Mutating a nanobody against a Deinococcus lysozyme inhibitor domain

How does a binder grip a surface that offers exposed backbone in one place and bulky side chains in another? This site on a C-type lysozyme inhibitor domain-containing protein from Deinococcus sets a loop rich in small residues beside strands bearing tyrosines and charged groups. A partner has to cover the nonpolar patches while replacing the hydrogen bonds that polar atoms make with water.

The target sequence: MKRLTLALATLILGTAQAATPPVQVNYRVYQYTCAGGQNLKVYYVQFGDQPMFAMLDWKGQRHGLAQAISASGARYASLSGPAGARGGLQWWEHQGTATLSTFTGNSTTTTKTLLTGCKTPGR

The starting binder, a nanobody (VHH) of 117 residues: QLQLVESGGGLVQAGGSMRLSCAASGSIRGSQMGWHRQAPGKQRELVAAILLGMTAYDDSVKGRFTISRDNTKNTVYLQMNSLKVEDTAVYYCARRKLDPGDSTTYWGQGTQVTVSS

Modelled complex:
Amino acid sequence: MKRLTLALATLILGTAQAATPPVQVNYRVYQYTCAGGQNLKVYYVQFGDQPMFAMLDWKGQRHGLAQAISASGARYASLSGPAGARGGLQWWEHQGTATLSTFTGNSTTTTKTLLTGCKTPGR
Amino acid sequence: QLQLVESGGGLVQAGGSMRLSCAASGSIRGSQMGWHRQAPGKQRELVAAILLGMTAYDDSVKGRFTISRDNTKNTVYLQMNSLKVEDTAVYYCARRKLDPGDSTTYWGQGTQVTVSS
Repeated sequence: MKRLTLALATLILGTAQAATPPVQVNYRVYQYTCAGGQNLKVYYVQFGDQPMFAMLDWKGQRHGLAQAISASGARYASLSGPAGARGGLQWWEHQGTATLSTFTGNSTTTTKTLLTGCKTPGR
Repeated sequence: QLQLVESGGGLVQAGGSMRLSCAASGSIRGSQMGWHRQAPGKQRELVAAILLGMTAYDDSVKGRFTISRDNTKNTVYLQMNSLKVEDTAVYYCARRKLDPGDSTTYWGQGTQVTVSS
């Protein structure tokens, strides 16, 4: 009884809760206003120390974009495009503005701009 | 404050090989890591980058240089093969943790690589 009570306090408080910290989820939501007055809401989500993801709605569809290599700025690309890159999305922030593009070829090197000059006052 | 320390540079003959290491004082798992170089009288330029399992290389080093990372040791490597005199530069390790609106690059102190003919 008394040993069980002490073990309960130690095991319950010190066991799974103390030895295995929960996965942290950090997120930000930004409202962008782009050239021509179009608006775009972008959700940035990070699970633990993984690279950040971006989520956005475009033409009635939700897109999940993974962080991609860039020489400058922060670049995100669609993970779920059609065969090859064509039809996927790129969200690229650089020097305080961002651009939404779609891939027009099989690689991510050829794009068509969808929205440009996207800014948020929350930054 | 994350610190980056390069090692492994030095003098090597053309055609030779060298491996650079970059030890970070904290986790690099969520970051784009890279190697840049600056030759005398030139601007610092990206040589290689790695993000998760994705890699990218400057055209002048493709097929000769390989970037890799060990997240358990918080270390990034640059294996340099078939070295040329033109590869002579100070090599810098770089970390880019790309948050919205903050794409700051954090640099190591650099390590000299000298390729002699």

All structures and binding outcomes here are computed, not measured. Numbering runs sequentially along each chain and follows no antibody scheme. Each mutant is made from the current lead, the best design so far, and compared with it.

1. Binder Met54, in CDR2, only grazes target Gln67 and Ile69. How should p.Met54Leu rank against the starting design? Level with it in predicted binding, so the mutation is not kept. Leucine brushes Ile69 alone, and such a marginal position probably gains little from exchanging one nonpolar side chain for another.

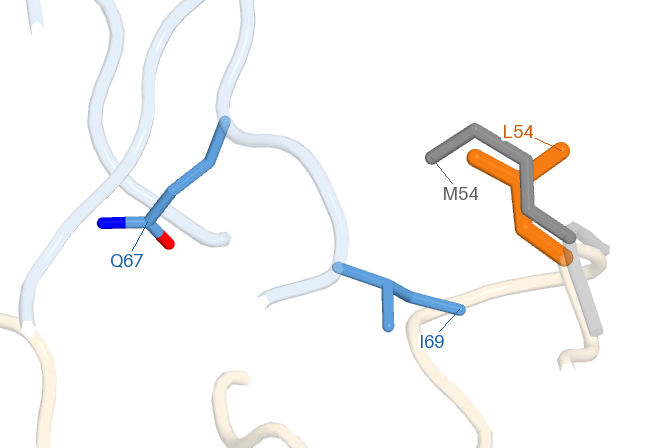
The p.Met54Leu site, with the old side chain in gray, the new one in orange, and target Gln67 and Ile69 in blue. Only one of the repeated predictions is pictured each time, with dashes for its possible hydrogen bonds; only those that persist from model to model count as bonds in the text.

2. Binder Ile50, also in CDR2, makes glancing contact with target Ile69. Does p.Ile50Val improve or worsen binding? Neither; the prediction is neutral, and isoleucine stays. Valine keeps the same faint contact, suggesting that the extra carbon adds little.

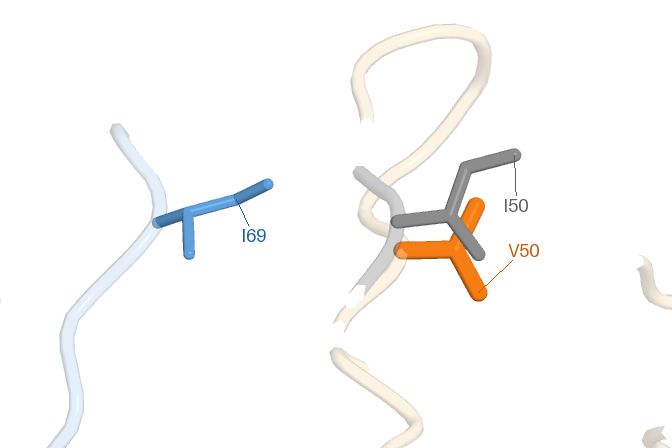
The p.Ile50Val site beside target Ile69.

3. Binder Leu51 in CDR2 rests against target Pro51, Gln67, Ala68 and Ile69. Binder Leu98 in CDR3 touches target Gln67 and Ala74, and its backbone hydrogen-bonds to Gln67. True or false: p.Leu51Tyr/p.Leu98Val binds less well than the current lead? True, as modelled, and the pair is dropped. The tyrosine hydrogen-bonds to Gln67 but leaves Ala68, the valine leaves Ala74, and binder Gly30 loses its backbone bond to target Asp49. The ring may fit poorly, though this mutant alone cannot separate the mutations.

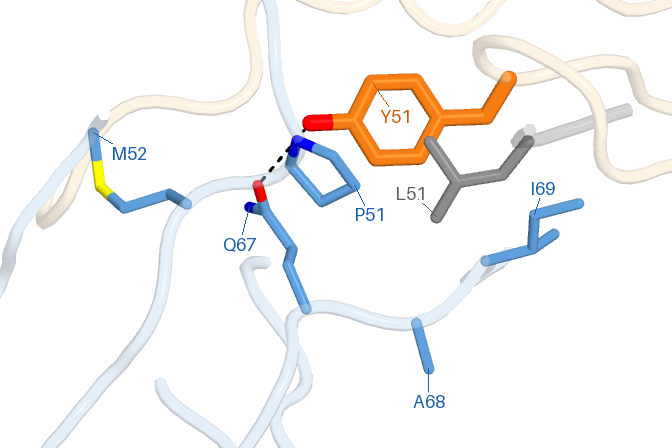
The p.Leu51Tyr site among target Pro51, Met52, Gln67, Ala68 and Ile69.

4. Binder Ala56 in CDR2 touches target Ile69, while Pro100 in CDR3 lies against target Tyr30, Tyr44 and Met52. Is p.Ala56Leu/p.Pro100Ala likely to harm binding? No, it is predicted to help, and this mutant becomes the current lead. Leu56 spans target Ile69, Ser70 and Ala71. Ala100 gives up Met52, but its backbone bonds to target Tyr76, and binder Asp99 gains a salt bridge with target Arg28. Wider nonpolar coverage, a backbone freed from proline's ring, or both could explain the gain, which comes even though binder Asp102 now sits near the like charge of target Glu93.

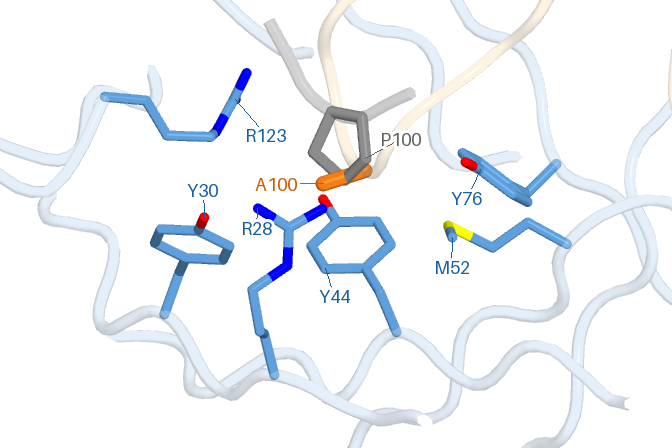
The p.Pro100Ala site with target Arg28, Tyr30, Tyr44, Met52 and Tyr76.

5. Binder Ser103 in CDR3 now only skims target Gly73. Could you say whether p.Ser103Ala improves affinity? No, predicted affinity is steady, and serine remains. Alanine skims the same glycine, so the hydroxyl seems dispensable, although binder Arg96 loses its bond to the backbone of target Ser70.

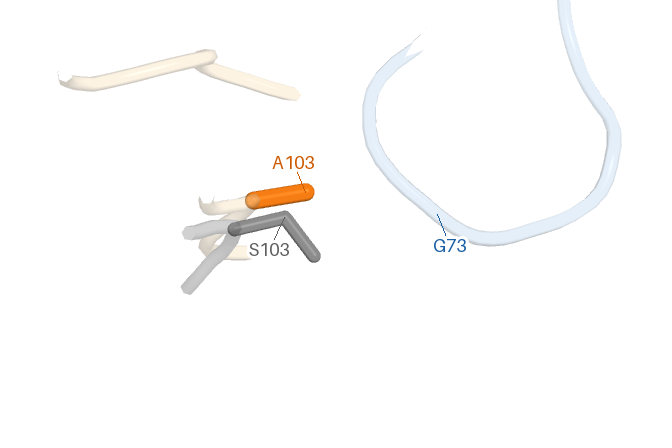
The p.Ser103Ala site next to target Gly73.

6. Binder Arg96 in CDR3 hydrogen-bonds to the backbone of target Ser70, Ala71 and Gly73 and to the Ser70 side chain, and leans on Ser72. Where should p.Arg96Gly rank against the current lead? Below it in predicted binding, so arginine stays. Glycine holds no lasting contact, and binder Leu98 slips off target Gln67 and Ala74. A new salt bridge from binder Lys97 to target Glu93 apparently cannot replace arginine's hold on the loop.

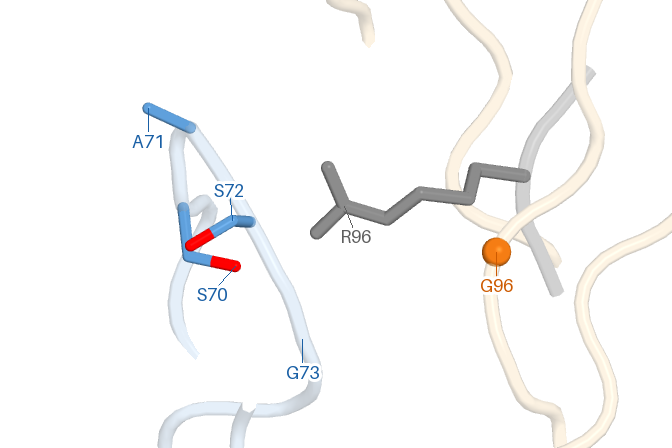
The p.Arg96Gly site with target Ser70, Ala71, Ser72 and Gly73.

7. Binder Gln32 in CDR1 touches target Ile69 and bonds to the backbone of Ser70, in the loop that binder Arg96 also holds. Can you tell whether p.Gln32Tyr/p.Arg96Tyr improves or worsens binding? It worsens predicted binding greatly and is discarded. The mutant cannot be placed reliably on the target, so its contacts are unknown. Rigid rings plausibly fail to reproduce the hydrogen bonds of the flexible originals.

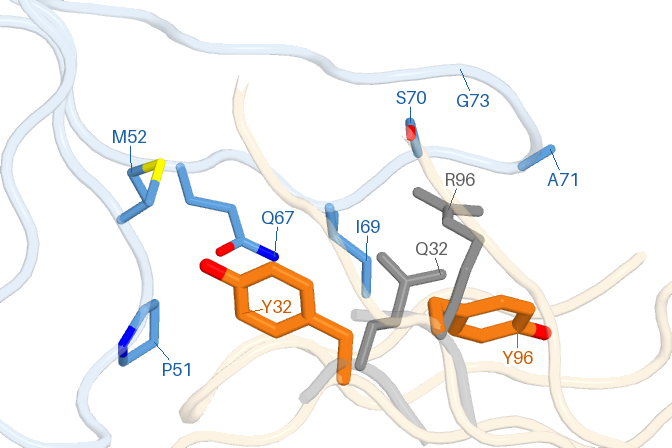
The p.Gln32Tyr/p.Arg96Tyr mutant laid onto the earlier design's pose, near target Gln67, Ile69, Ser70, Ala71 and Gly73.

8. Binder Leu98 now sits against target Gln67, Ala74 and Tyr76. True or false: with p.Leu98Val alone, the nanobody binds less well than the current lead? False; it is predicted to bind better and takes over as the current lead. Valine keeps Gln67 and Ala74, and binder Asp102 no longer crowds the negative charge of target Glu93. The shorter, branched side chain may let CDR3 settle more comfortably. This points to p.Leu51Tyr as the likely liability in mutant 3, although the background differs.

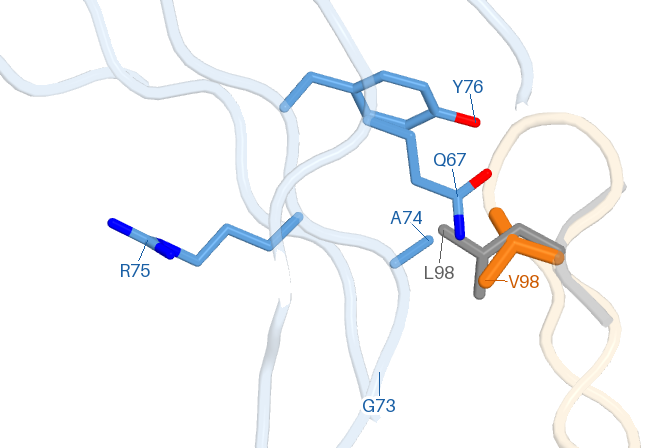
The p.Leu98Val site with target Gln67, Ala74 and Tyr76.

9. Binder Asp102 in CDR3 now forms a salt bridge with target Arg123. Is p.Asp102Gly likely to be harmful? No, it is computed to be neutral, and the current lead stands. Binder Asp99 loses target Arg28 and binder Ala100 loses target Tyr76, but the CDR3 backbone finds hydrogen bonds to target Glu93 and Arg123. The loop seems to trade one polar arrangement for another of similar worth.

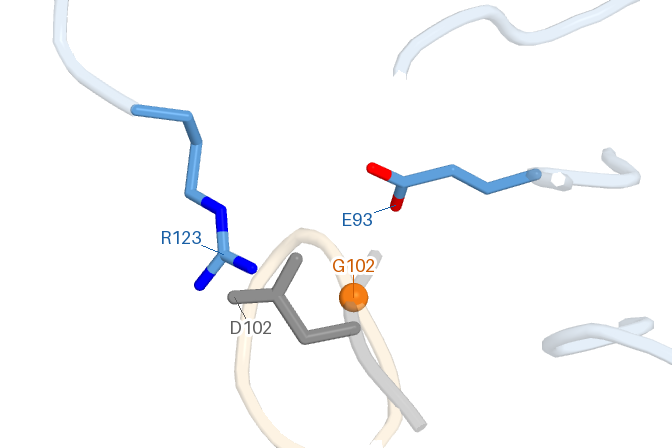
The p.Asp102Gly site with target Glu93 and Arg123.

10. In CDR3, binder Ser103 grazes target Gly73, and binder Thr105 has no regular target partner. Would you expect p.Ser103Ala/p.Thr105Phe to improve affinity? No, predicted affinity drops sharply, and neither mutation is kept. No dependable complex emerges, so contacts cannot explain the fall. Since p.Ser103Ala is neutral in mutant 5, suspicion rests on the phenylalanine, which might disturb the shape of CDR3.

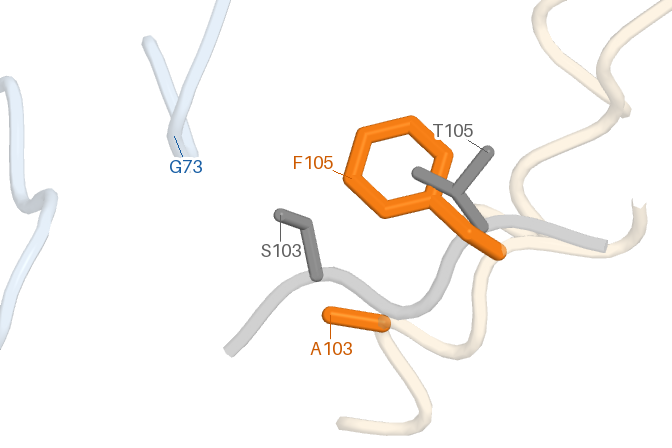
The p.Ser103Ala/p.Thr105Phe mutant superposed on the earlier design's pose, with target Gly73.

11. Binder Leu56 covers target Ile69, Ser70 and Ala71, while binder Ala100 touches target Tyr44 and bonds through its backbone to Tyr76. How should p.Leu56Arg/p.Ala100Ile rank against the current lead? Below it in modelled binding, so the pair is set aside. The arginine retains only Ile69 and approaches the like charge of target Arg75. The isoleucine spreads over target Arg28, Tyr30, Tyr44, Met52 and Arg123, while binder Asp99 and Asp102 lose their salt bridges. Repulsion, crowding or both may be responsible.

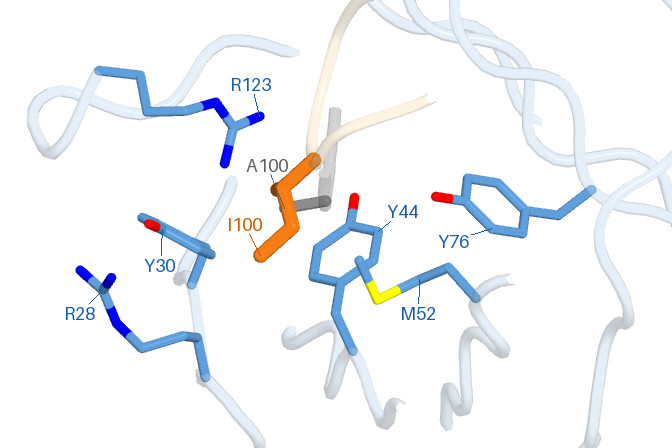
The p.Ala100Ile site among target Arg28, Tyr30, Tyr44, Met52, Tyr76 and Arg123.

12. Binder Asp99 pairs with target Arg28, and its CDR3 neighbour Ala100 meets target Tyr44 and Tyr76. Does p.Asp99Tyr/p.Ala100Pro improve or worsen binding? It worsens predicted binding and is not carried forward. The new tyrosine finds no stable partner, proline lies against target Tyr30, Tyr44 and Met52 without the Tyr76 bond, and binder Asp102 loses target Arg123. Either mutation could be unsettling the loop.

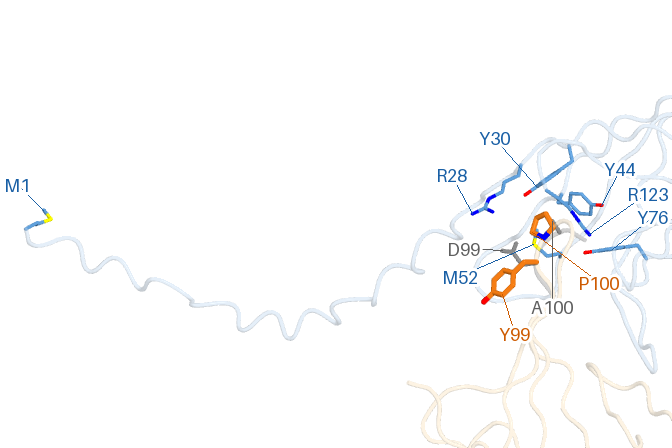
The p.Asp99Tyr/p.Ala100Pro sites with target Arg28, Tyr30, Tyr44, Met52, Tyr76 and Arg123.

13. Binder Gly101 in CDR3 lightly brushes target Tyr44, Ala74, Glu93 and Arg123. True or false: p.Gly101Asn weakens binding? True, by prediction, so glycine stays. Asparagine hydrogen-bonds to target Tyr32 and Arg123 and presses against target Tyr32 and Glu93. These added contacts do not explain the loss, though stripping water from the amide may cost more than they return.

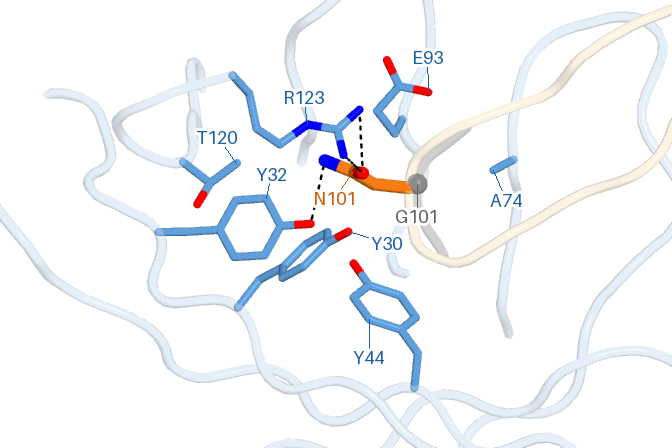
The p.Gly101Asn site with target Tyr32, Tyr44, Ala74, Glu93 and Arg123.

14. Binder Ala100 rests on target Tyr44, with its backbone bonded to target Tyr76. Is p.Ala100Pro alone likely to be harmful? Yes, it is predicted to harm binding, and alanine is retained. Proline touches target Arg28, Tyr30, Tyr44 and Met52, and its backbone bonds to Arg123, but the Tyr76 bond and the salt bridge of binder Asp99 disappear. This reversal isolates an advantage for alanine, perhaps because a small residue lets the loop seat better.

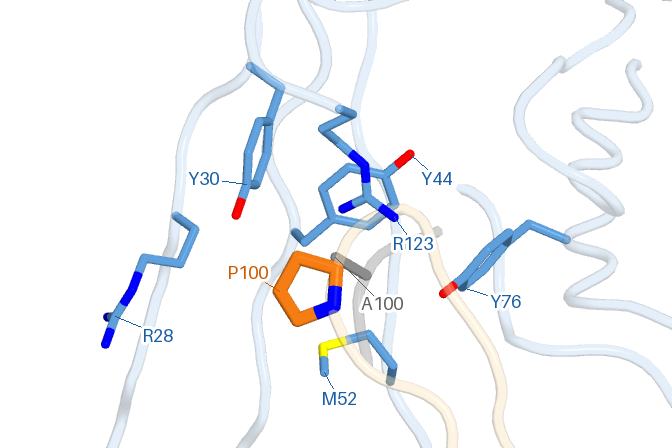
The p.Ala100Pro site among target Arg28, Tyr30, Tyr44, Met52, Tyr76 and Arg123.

15. Binder Arg96 hydrogen-bonds to target Ser70 and Gly73 and lies along Ser72. Could you say whether p.Arg96Ala improves affinity? No, computed affinity falls steeply, and the mutant is rejected. It has no trustworthy bound arrangement. As with glycine and tyrosine here, the likely problem is losing a long side chain whose guanidinium group donates hydrogen bonds to backbone oxygens. Why alanine fares worse than glycine is unclear, and they are made from different leads.

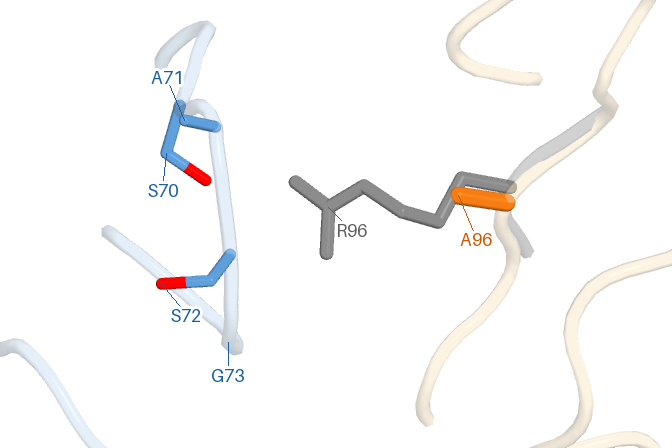
The p.Arg96Ala mutant laid onto the earlier design's pose, with target Ser70, Ala71, Ser72 and Gly73.

16. Binder Arg29 in CDR1 only just reaches target Asp49 and Gln50. Where should p.Arg29Thr rank against the current lead? Below it in predicted binding, so arginine remains. Threonine settles against Asp49, while binder Ala100 loses its bond to target Tyr76 and binder Asp102 its bridge to target Arg123. The local contacts offer little explanation, and the whole binder may shift.

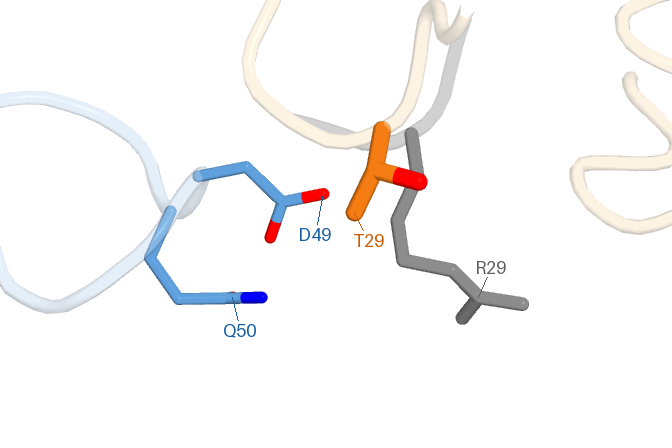
The p.Arg29Thr site beside target Asp49 and Gln50.

17. Binder Met54 grazes target Ile69, and binder Gly101 skims target Tyr44, Ala74, Glu93 and Arg123. Can you tell whether p.Met54Leu/p.Gly101Pro improves or worsens binding? Neither; it is modelled as neutral, leaving the current lead unchanged. Leucine stays marginal, while proline meets target Tyr30, Tyr44, Thr120 and Arg123. That packing may be offset by losses elsewhere, as binder Leu56, Val98 and Ala100 let go of target Ala71, Gln67 and Tyr76, respectively.

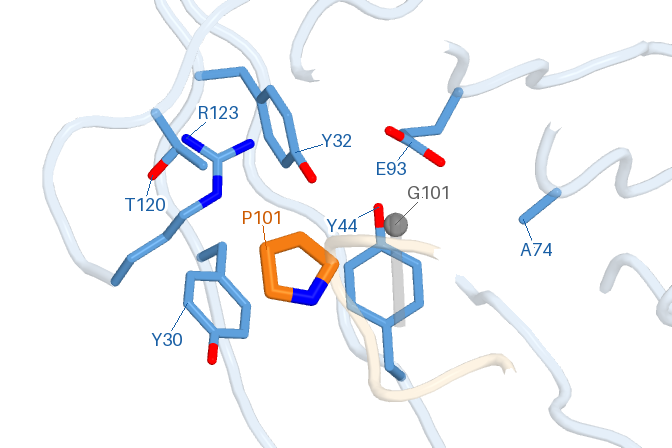
The p.Gly101Pro site with target Tyr30, Tyr44, Thr120 and Arg123.

18. Binder Gln32 lies against target Ile69 and bonds to the backbone of target Ser70. True or false: p.Gln32His binds less well than the current lead? True, as predicted, and glutamine stays. Histidine keeps those contacts, but binder Arg96 loses its bond to target Gly73, and CDR3 rearranges its backbone bonds to target Tyr76 and Arg123. A ring here may disturb the neighbouring hydrogen bonds, which would also fit mutant 7.

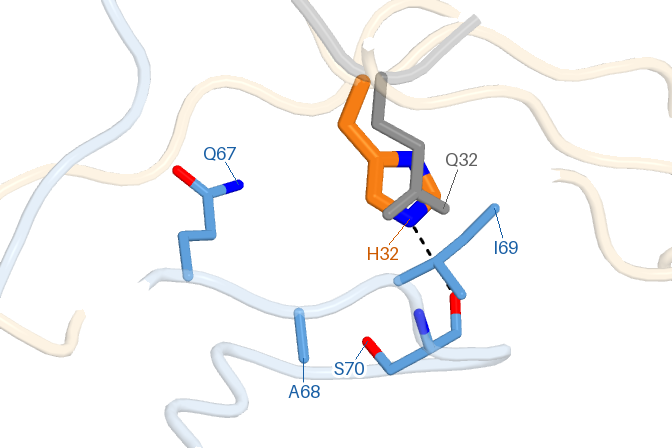
The p.Gln32His site with target Gln67, Ala68, Ile69 and Ser70.

19. Binder Arg29 brushes target Asp49 and Gln50, and binder Asp99 bridges to target Arg28. Is p.Arg29Tyr/p.Asp99Thr likely to harm binding? No, it is expected to be neutral, and the current lead holds. Tyrosine covers Asp49 and Gln50 and hydrogen-bonds to the latter, threonine merely grazes target Met52 and Tyr76, and binder Ala100 loses its Tyr76 bond. Either the tyrosine compensates, or the lost salt bridge and bond are worth little.

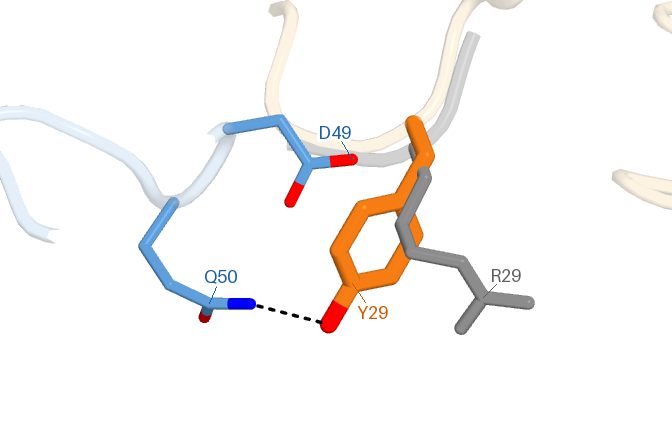
The p.Arg29Tyr site beside target Asp49 and Gln50.

The best design overall is mutant 8, which carries p.Ala56Leu/p.Leu98Val/p.Pro100Ala. Its predicted binding is far better than that of the starting nanobody, and its interface is modelled with moderate confidence.

Its sequence: QLQLVESGGGLVQAGGSMRLSCAASGSIRGSQMGWHRQAPGKQRELVAAILLGMTLYDDSVKGRFTISRDNTKNTVYLQMNSLKVEDTAVYYCARRKVDAGDSTTYWGQGTQVTVSS

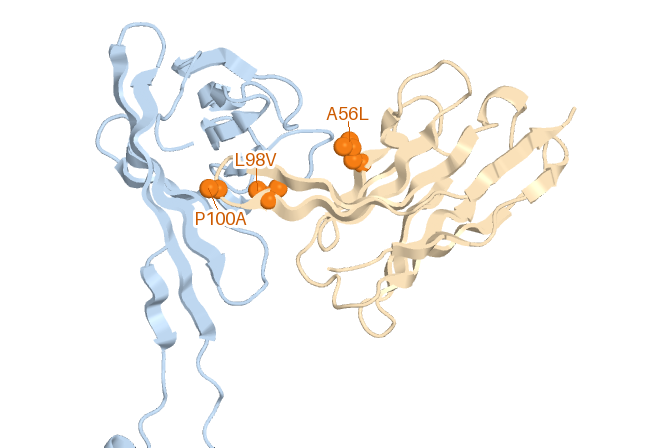
The whole final complex, with the target in pale blue, the binder in pale orange and the side chains that differ from the start as orange spheres.

What does this target want from a binder? The predictions favor hydrogen-bond donors facing the target loop from Ser70 to Gly73, above all binder Arg96, supported by Gln32. Around target Ile69 they favor aliphatic packing from binder Leu51 and Leu56, though neither position is varied alone. Against the target's strands they favor compact side chains, with binder Val98 on target Gln67 and Ala74 and binder Ala100 on target Tyr44. The salt bridges of binder Asp99 and Asp102 and the backbone bond to target Tyr76 look exchangeable for other contacts.

In the binder, the predictions argue against replacing Arg96, or introducing a ring at 32, threonine at 29, proline at 100 or asparagine at 101. Paired mutations cast less certain doubt on tyrosine at 51, arginine at 56, isoleucine at 100 and phenylalanine at 105. At positions 98 and 100, they prefer the smaller residue even when a larger one touches more of the target.